# Side-chain requirements of a minibinder against a DUF192 domain

The starting design is a 79-residue minibinder that lies along an exposed strand of its target, a DUF192 domain-containing protein from an Acidobacteriota bacterium.

Target sequence: MSKPHFLQPLLKRAGGTPMIRNARTGLLVATELETAFDSSDRRKGLLGRDGLAPGQALIIAPTNLVHTFAMRFPIDILFVARDGRVIKVRNAVPRRRIAGAWGGFAVVECAAGQIETSGTRAGDRIEVCRSV

Starting binder sequence: DESPEDVIKRELEDVTEYLFEAPVELVGRSRLSPDTFIFDFRVVNPPRSGSGGSVLIRVKVTIDPEEGSFDVIVEFLED

Predicted structure:
Amino acid sequence: MSKPHFLQPLLKRAGGTPMIRNARTGLLVATELETAFDSSDRRKGLLGRDGLAPGQALIIAPTNLVHTFAMRFPIDILFVARDGRVIKVRNAVPRRRIAGAWGGFAVVECAAGQIETSGTRAGDRIEVCRSV
Amino acid sequence: DESPEDVIKRELEDVTEYLFEAPVELVGRSRLSPDTFIFDFRVVNPPRSGSGGSVLIRVKVTIDPEEGSFDVIVEFLED
């Protein structure tokens, strides 16, 4: 990941809890982040989990697609370009699905309902922010 | 330069080979509409098969050209 991208603030050591905010609505997409930036973490994803708590998300990068074959619970999925633009959202995705976006750089997998509560839609810009 | 259908086919072959830990052969393809394709794959001797036989899967692809994205549903076919 050598080119500039919207996740770079996660790579810096800074105070506060990192979160994802929708720049248009000002609402939080996720408040407790996990990252999967190496190949083994990207392959593992959410495998083996029984659920995500409200506000939890896994950020997978670099990737432009995701699959849900062995998932045990539905998730909300955002496909995000390098600059933080949301290309596509998918609500409550069940198992045995594959989805992708050509210009995607990151996939955000979050608890079902987070897309709706944050008001997020395709075309929105998301950004990393930190609690103060 | 490569068509979206061909890019998707290659990506689906790679993902399917990864998920089943086995080689994949394309055994059928069709177009239901301009943005909807079907690929039928044979998964050759997957290690989890007790019989050592092939598994047939149908992969239905829907493309959204304006969004620049695709969605896929996978079905297991019975012989």

The binder's strand 4 pairs with the target through backbone hydrogen bonds, from G68 to target W102, F70 to target G100, and A72's predecessor position, V72, to target I98. Nearby, binder E67 forms a salt bridge with target R90, and binder D71 with target K88 and R90. Helix 1 supplies a second surface, setting I8, L12, Y18 and L19 against the target's W102, I98, R43, H67 and F69.

All structures and binding changes described here come from a prediction model, and none is measured. Each variant is made from, and compared with, the best design up to that point, called the parent.

## Helix 1 and the far end of strand 4

The first variant is E11→Q + L12→I + F76→Y. In the parent, E11 only grazes target L65 and W102, L12 lies against target I98, and F76 rests on target R96. Against the target, this form is predicted to perform better, and it becomes the parent. Q11 now settles against L65, while I12 and Y76 keep their predecessors' partners. An uncharged amide may sit more comfortably beside a leucine than a carboxylate does, but the comparison cannot assign credit among the swaps.

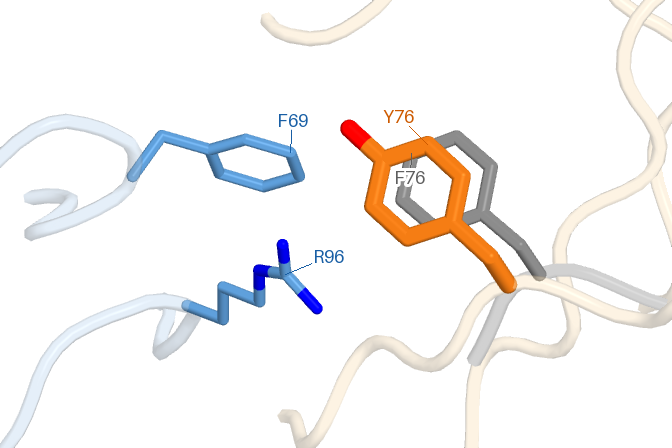
The F76→Y swap near target F69 and R96, with the old side chain in gray, the new one in orange and the target's residues in blue. Throughout, dashed lines are the polar contacts of just the one model drawn; the description keeps to bonds found in a majority of the models.

## The acidic residues opposite target K88 and R90

D71→S replaces the strand 4 aspartate that pairs with target K88 and R90. Predicted binding is severely impaired, and D71 is retained. The model cannot place this variant on the target with any certainty, so its contacts cannot be read. Serine can form hydrogen bonds but carries no charge, and it probably leaves the two basic side chains without an adequate partner.

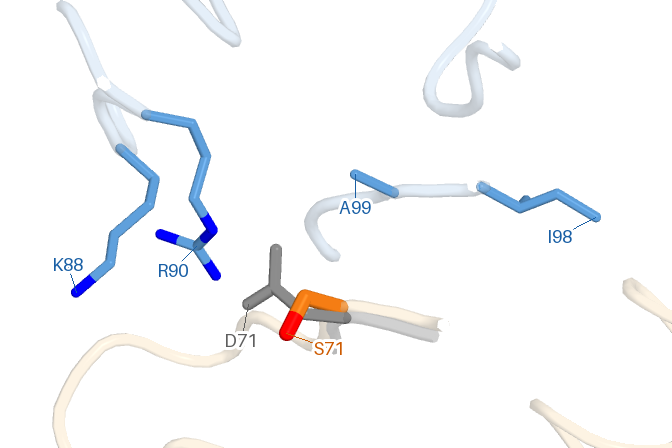
The D71→S swap, shown with target K88, R90, I98 and A99.

E67→S alters the loop glutamate that lies along target K88 and forms a salt bridge with target R90. Here, too, computed binding suffers badly, and the parent stands. Again no reliable bound arrangement emerges. Serine lacks both the reach and the charge of glutamate, and the two serine variants together suggest that neither acid can cover for the other.

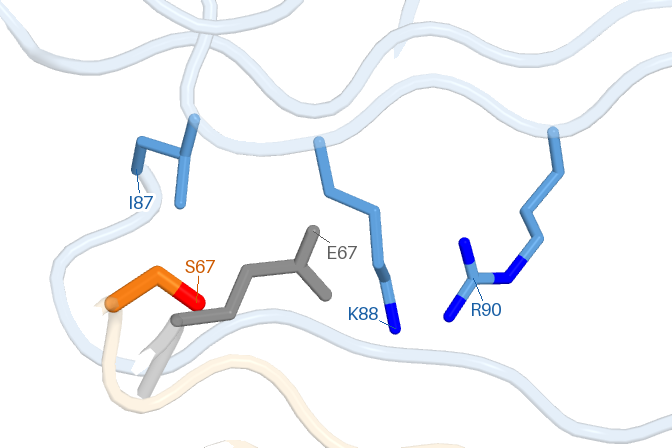
The E67→S swap, shown with target I87, K88 and R90.

## Strands 3 and 4

V55→I enlarges a strand 3 residue that makes no consistent contact with the target. With this swap built in, the target is expected to find the binder an essentially unchanged partner, so V55 stays. I55 is likewise out of contact, and although binder F70 loses its contact with target L65, no clear cost follows. The extra methyl group appears to lie too far from the interface to matter.

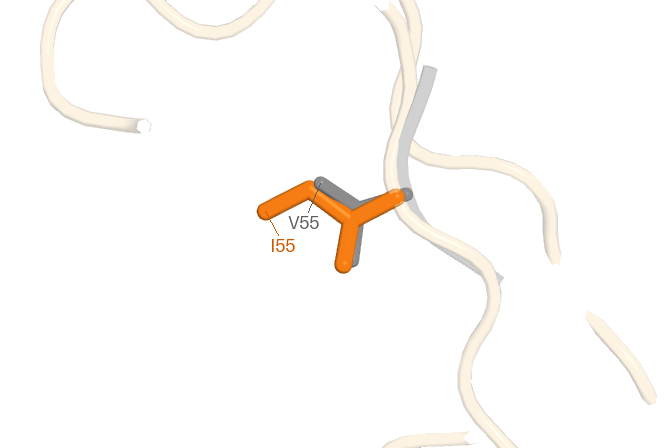
The V55→I swap, with no target residue close enough to be drawn.

V72→A trims the strand 4 valine that meets target I98 through both its backbone and its side chain. The prediction is that this variant binds much better, and it becomes the parent. A72 keeps the hydrogen bond and the side-chain contact, while its neighbours gain new ones: binder F70 reaches target I98, and binder V74 reaches target R96 and I98. The likely explanation is that valine holds the two surfaces slightly apart, whereas a lone methyl group lets the surrounding residues close around I98.

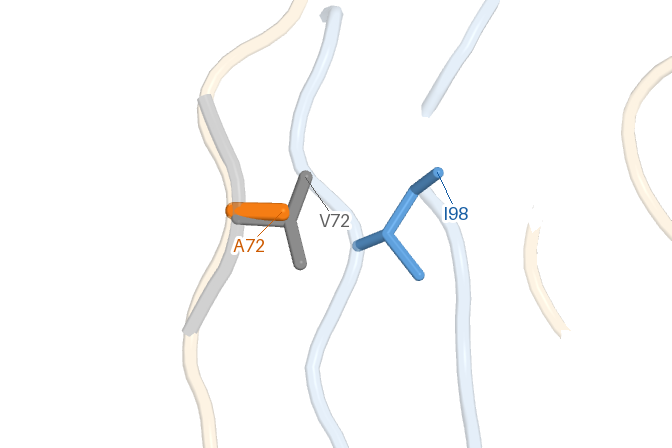
The V72→A swap beside target I98.

V59→F puts an aromatic ring at a strand 3 position where valine has no regular target partner. The modelled interaction keeps about the strength of the parent's, and the swap is not adopted. F59 reaches target F69 and I98, but binder I12 and A72 both lose their side-chain contact with I98. The ring seems to exchange existing hydrophobic contacts for new ones, with no net benefit.

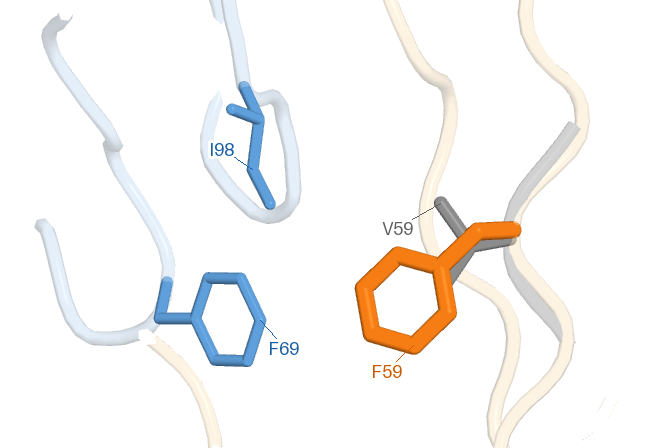
The V59→F swap, shown with target F69 and I98.

## Around the central strand pairing

P4→D changes a proline at the start of helix 1 that leans on target W102. This form is predicted to perform on a par with the parent, which keeps P4. D4 still touches the tryptophan. Proline and aspartate are both common in the first turn of a helix, and this peripheral contact apparently accepts either.

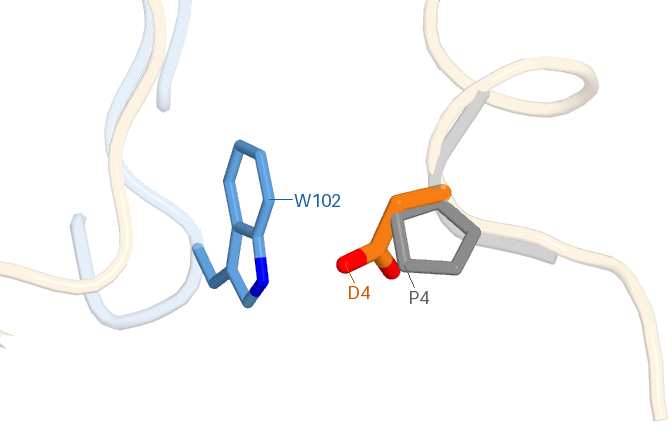
The P4→D swap beside target W102.

D71→H returns to the aspartate bridging target K88 and R90. Computed binding is strongly impaired, and the variant is discarded. H71 hydrogen-bonds to R90 and lies against R90 and target A99, but forms no salt bridge. Binder E67 shifts its salt bridge from R90 to K88, binder S69 loses its hydrogen bond to K88, and F70 replaces I63 among the binder residues touching target W102. Histidine is mostly neutral at physiological pH, so the feature it shares with serine, the absence of negative charge, is the most plausible cause of both losses.

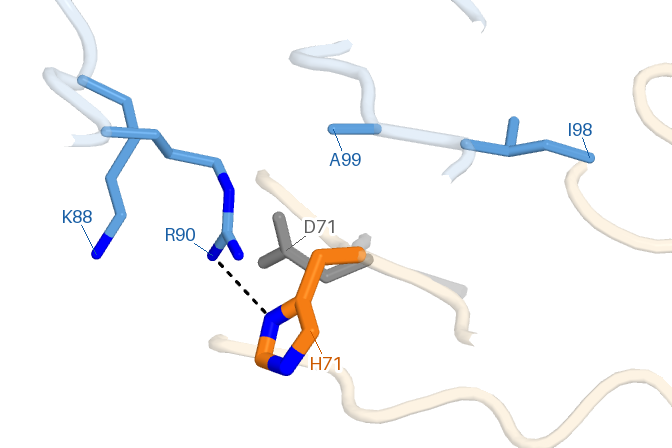
The D71→H swap, shown with target K88, R90, I98 and A99.

Y18→F removes the hydroxyl from the helix 1 tyrosine that rests against target R43. Predicted binding is essentially unaffected, and Y18 remains. F18 meets the same arginine, which suggests that the ring provides the contact and the hydroxyl adds little.

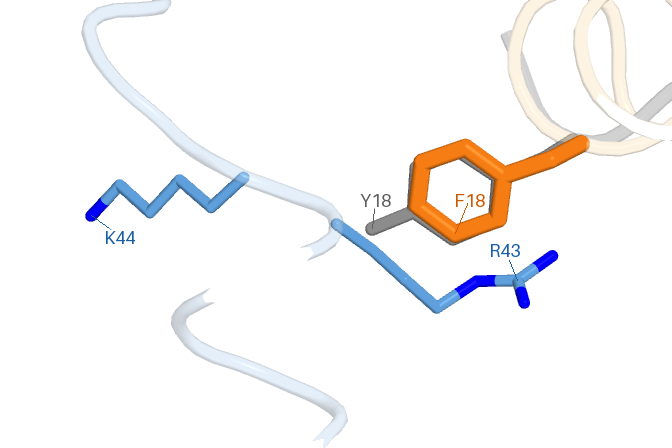
The Y18→F swap, shown with target R43 and K44.

Y76→F restores the original residue where tyrosine lies against target R96. The resulting binder is expected to be neither a tighter nor a looser partner, so the parent keeps Y76. F76 maintains the contact with R96. Since the hydroxyl seems dispensable, the first variant's gain probably came from its helix swaps, although the background has since changed and those two remain unseparated.

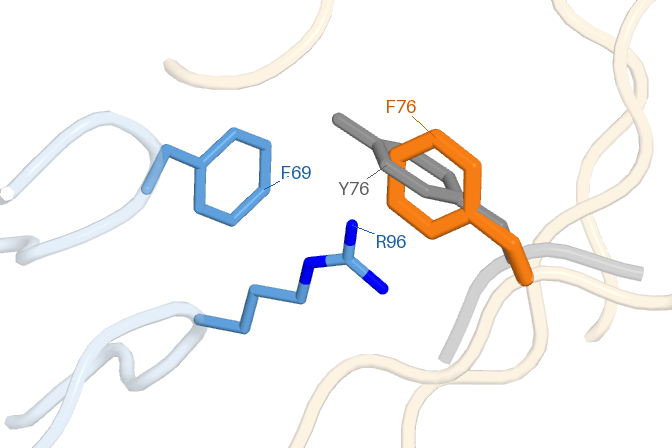
The Y76→F swap, shown with target F69 and R96.

## The helix face and the strand beside it

V15→N introduces a polar amide where a helix 1 valine sits against target H67 and F69. In the model this variant binds worse, and V15 is kept. N15 only brushes target L65 and H67 and no longer engages F69, while binder P4 slips off target W102. Asparagine is costly to remove from water and is a poor helix former, and either property could make it a weak substitute against these rings.

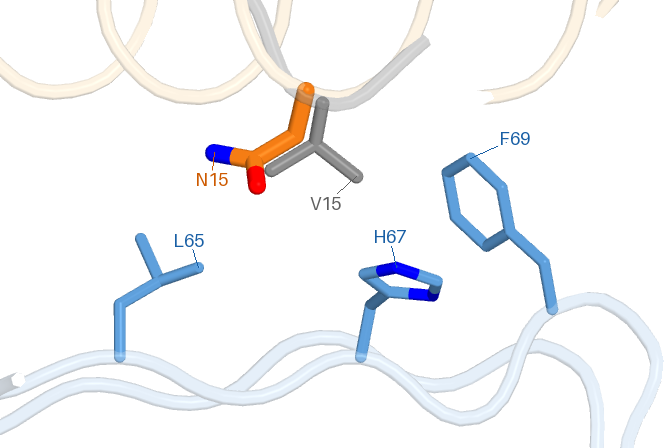
The V15→N swap, shown with target L65, H67 and F69.

P4→I + I12→V + E67→D alters residues that touch, respectively, target W102, target I98, and target K88 and R90. The predicted interaction loses a great deal of strength, and none of the swaps is carried forward. I4 makes no lasting contact, V12 still meets I98, and D67 leaves the basic residues and merely skims W102. Binder I63 also loses W102, as does the backbone hydrogen bond from binder G68. Aspartate may be too short to reach R90 despite its charge, which would agree with the E67→S result, but the other swaps could share the responsibility.

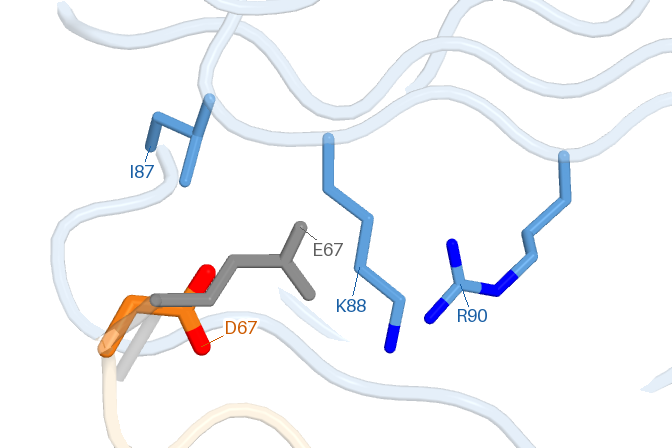
The E67→D swap from this combined variant, shown with target I87, K88 and R90.

L19→V shortens a helix 1 leucine that, in the current parent, contacts target F69. This form is predicted to outperform the parent and takes its place. V19 touches target H67 as well as F69, although binder P4 loses its contact with target W102. The more compact side chain may let this part of the helix fit more closely against both rings while keeping the contact hydrophobic.

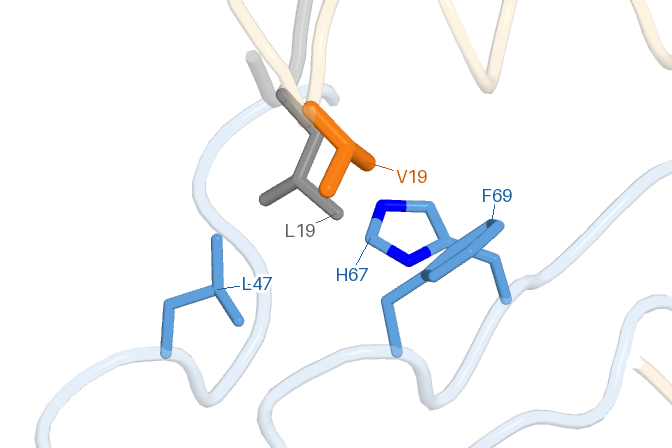
The L19→V swap, shown with target L47, H67 and F69.

A72→L enlarges the alanine that hydrogen-bonds to target I98 through its backbone and touches it with its methyl group. Modelled binding is greatly impaired, and A72 stays. L72 preserves both interactions and binder V15 gains contact with I98, but binder I12 and F70 are parted from I98, and V15 from target F69. As with the original valine, added bulk here appears to disturb the fit of neighbouring residues.

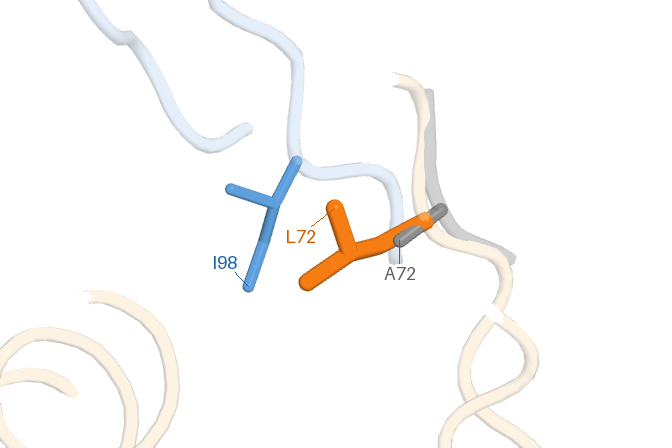
The A72→L swap beside target I98.

V7→R places a long, charged side chain at a helix 1 position where valine does not reliably reach the target. Computed binding is little affected, and V7 is retained. R7 extends to target W102. Arginine can interact favourably with a tryptophan ring, but any benefit may be offset by the cost of ordering so flexible a side chain.

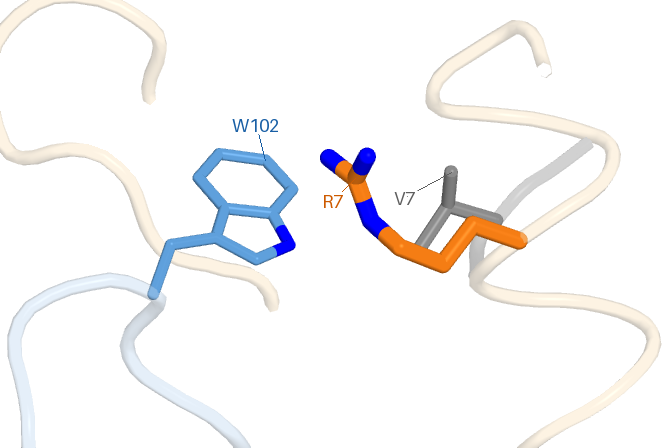
The V7→R swap beside target W102.

P4→D + F70→Y + A72→V combines a helix swap with two in strand 4. In the parent, P4 is only marginally in contact with target W102, and A72 meets target I98. F70 lies against target L65, I98, A99 and G100, with backbone hydrogen bonds to target K88 and G100. The target is expected to find this variant a far looser partner, and the parent stands.

D4 touches W102, and V72 keeps its interactions with I98. Y70 retains its hydrogen bonds but gives up L65 and I98 for W102. Elsewhere, binder V15 gains I98, V74 loses it, and I63 loses W102. Because P4→D was neutral in an earlier parent and valine at 72 was much poorer than alanine, A72→V is a likely contributor. The tyrosine hydroxyl may also suit a nonpolar site poorly, but F70→Y is never tested alone.

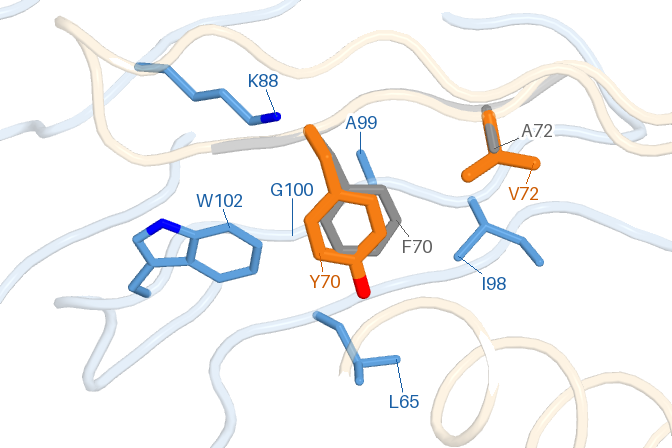
The F70→Y and A72→V swaps, shown with target L65, K88, I98, A99, G100 and W102.

## The resulting interface

The best design carries E11→Q + L12→I + L19→V + V72→A + F76→Y. It is predicted to bind far better than the starting design, and its interface is modelled with confidence.

Final binder sequence: DESPEDVIKRQIEDVTEYVFEAPVELVGRSRLSPDTFIFDFRVVNPPRSGSGGSVLIRVKVTIDPEEGSFDAIVEYLED

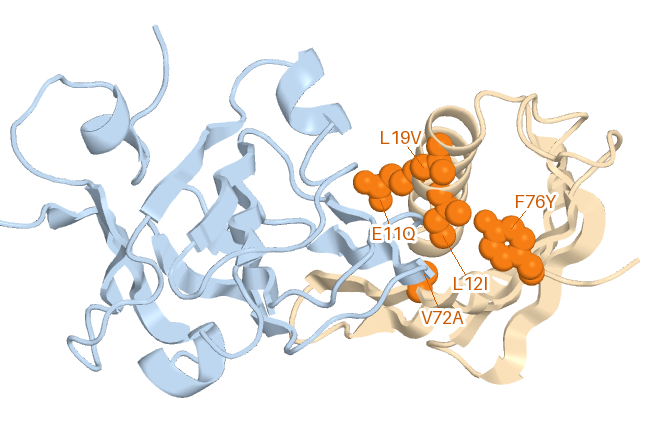
The whole final complex, with the target in pale blue, the binder in pale orange and the side chains that differ from the start as orange spheres.

The predictions favour a binder that pairs a strand closely with target residues R96 to W102, using the backbone of G68, F70, A72 and V74. Position 72 does best as alanine, which appears to leave room for binder I12, F70 and V74 around target I98. Phenylalanine is the safer choice at 70. Opposite target K88 and R90, the predictions favour glutamate at 67 and aspartate at 71.

On the helix, compact hydrophobic residues, valine at both 15 and 19, suit target H67 and F69. Binder positions 18 and 76 accept either phenylalanine or tyrosine against target R43 and R96, while the individual swaps at 4, 7, 55 and 59 make little predicted difference. The changes to avoid are neutralising either acid, adding bulk at 72, placing a polar residue such as asparagine at 15 and, less certainly, shortening the glutamate at 67.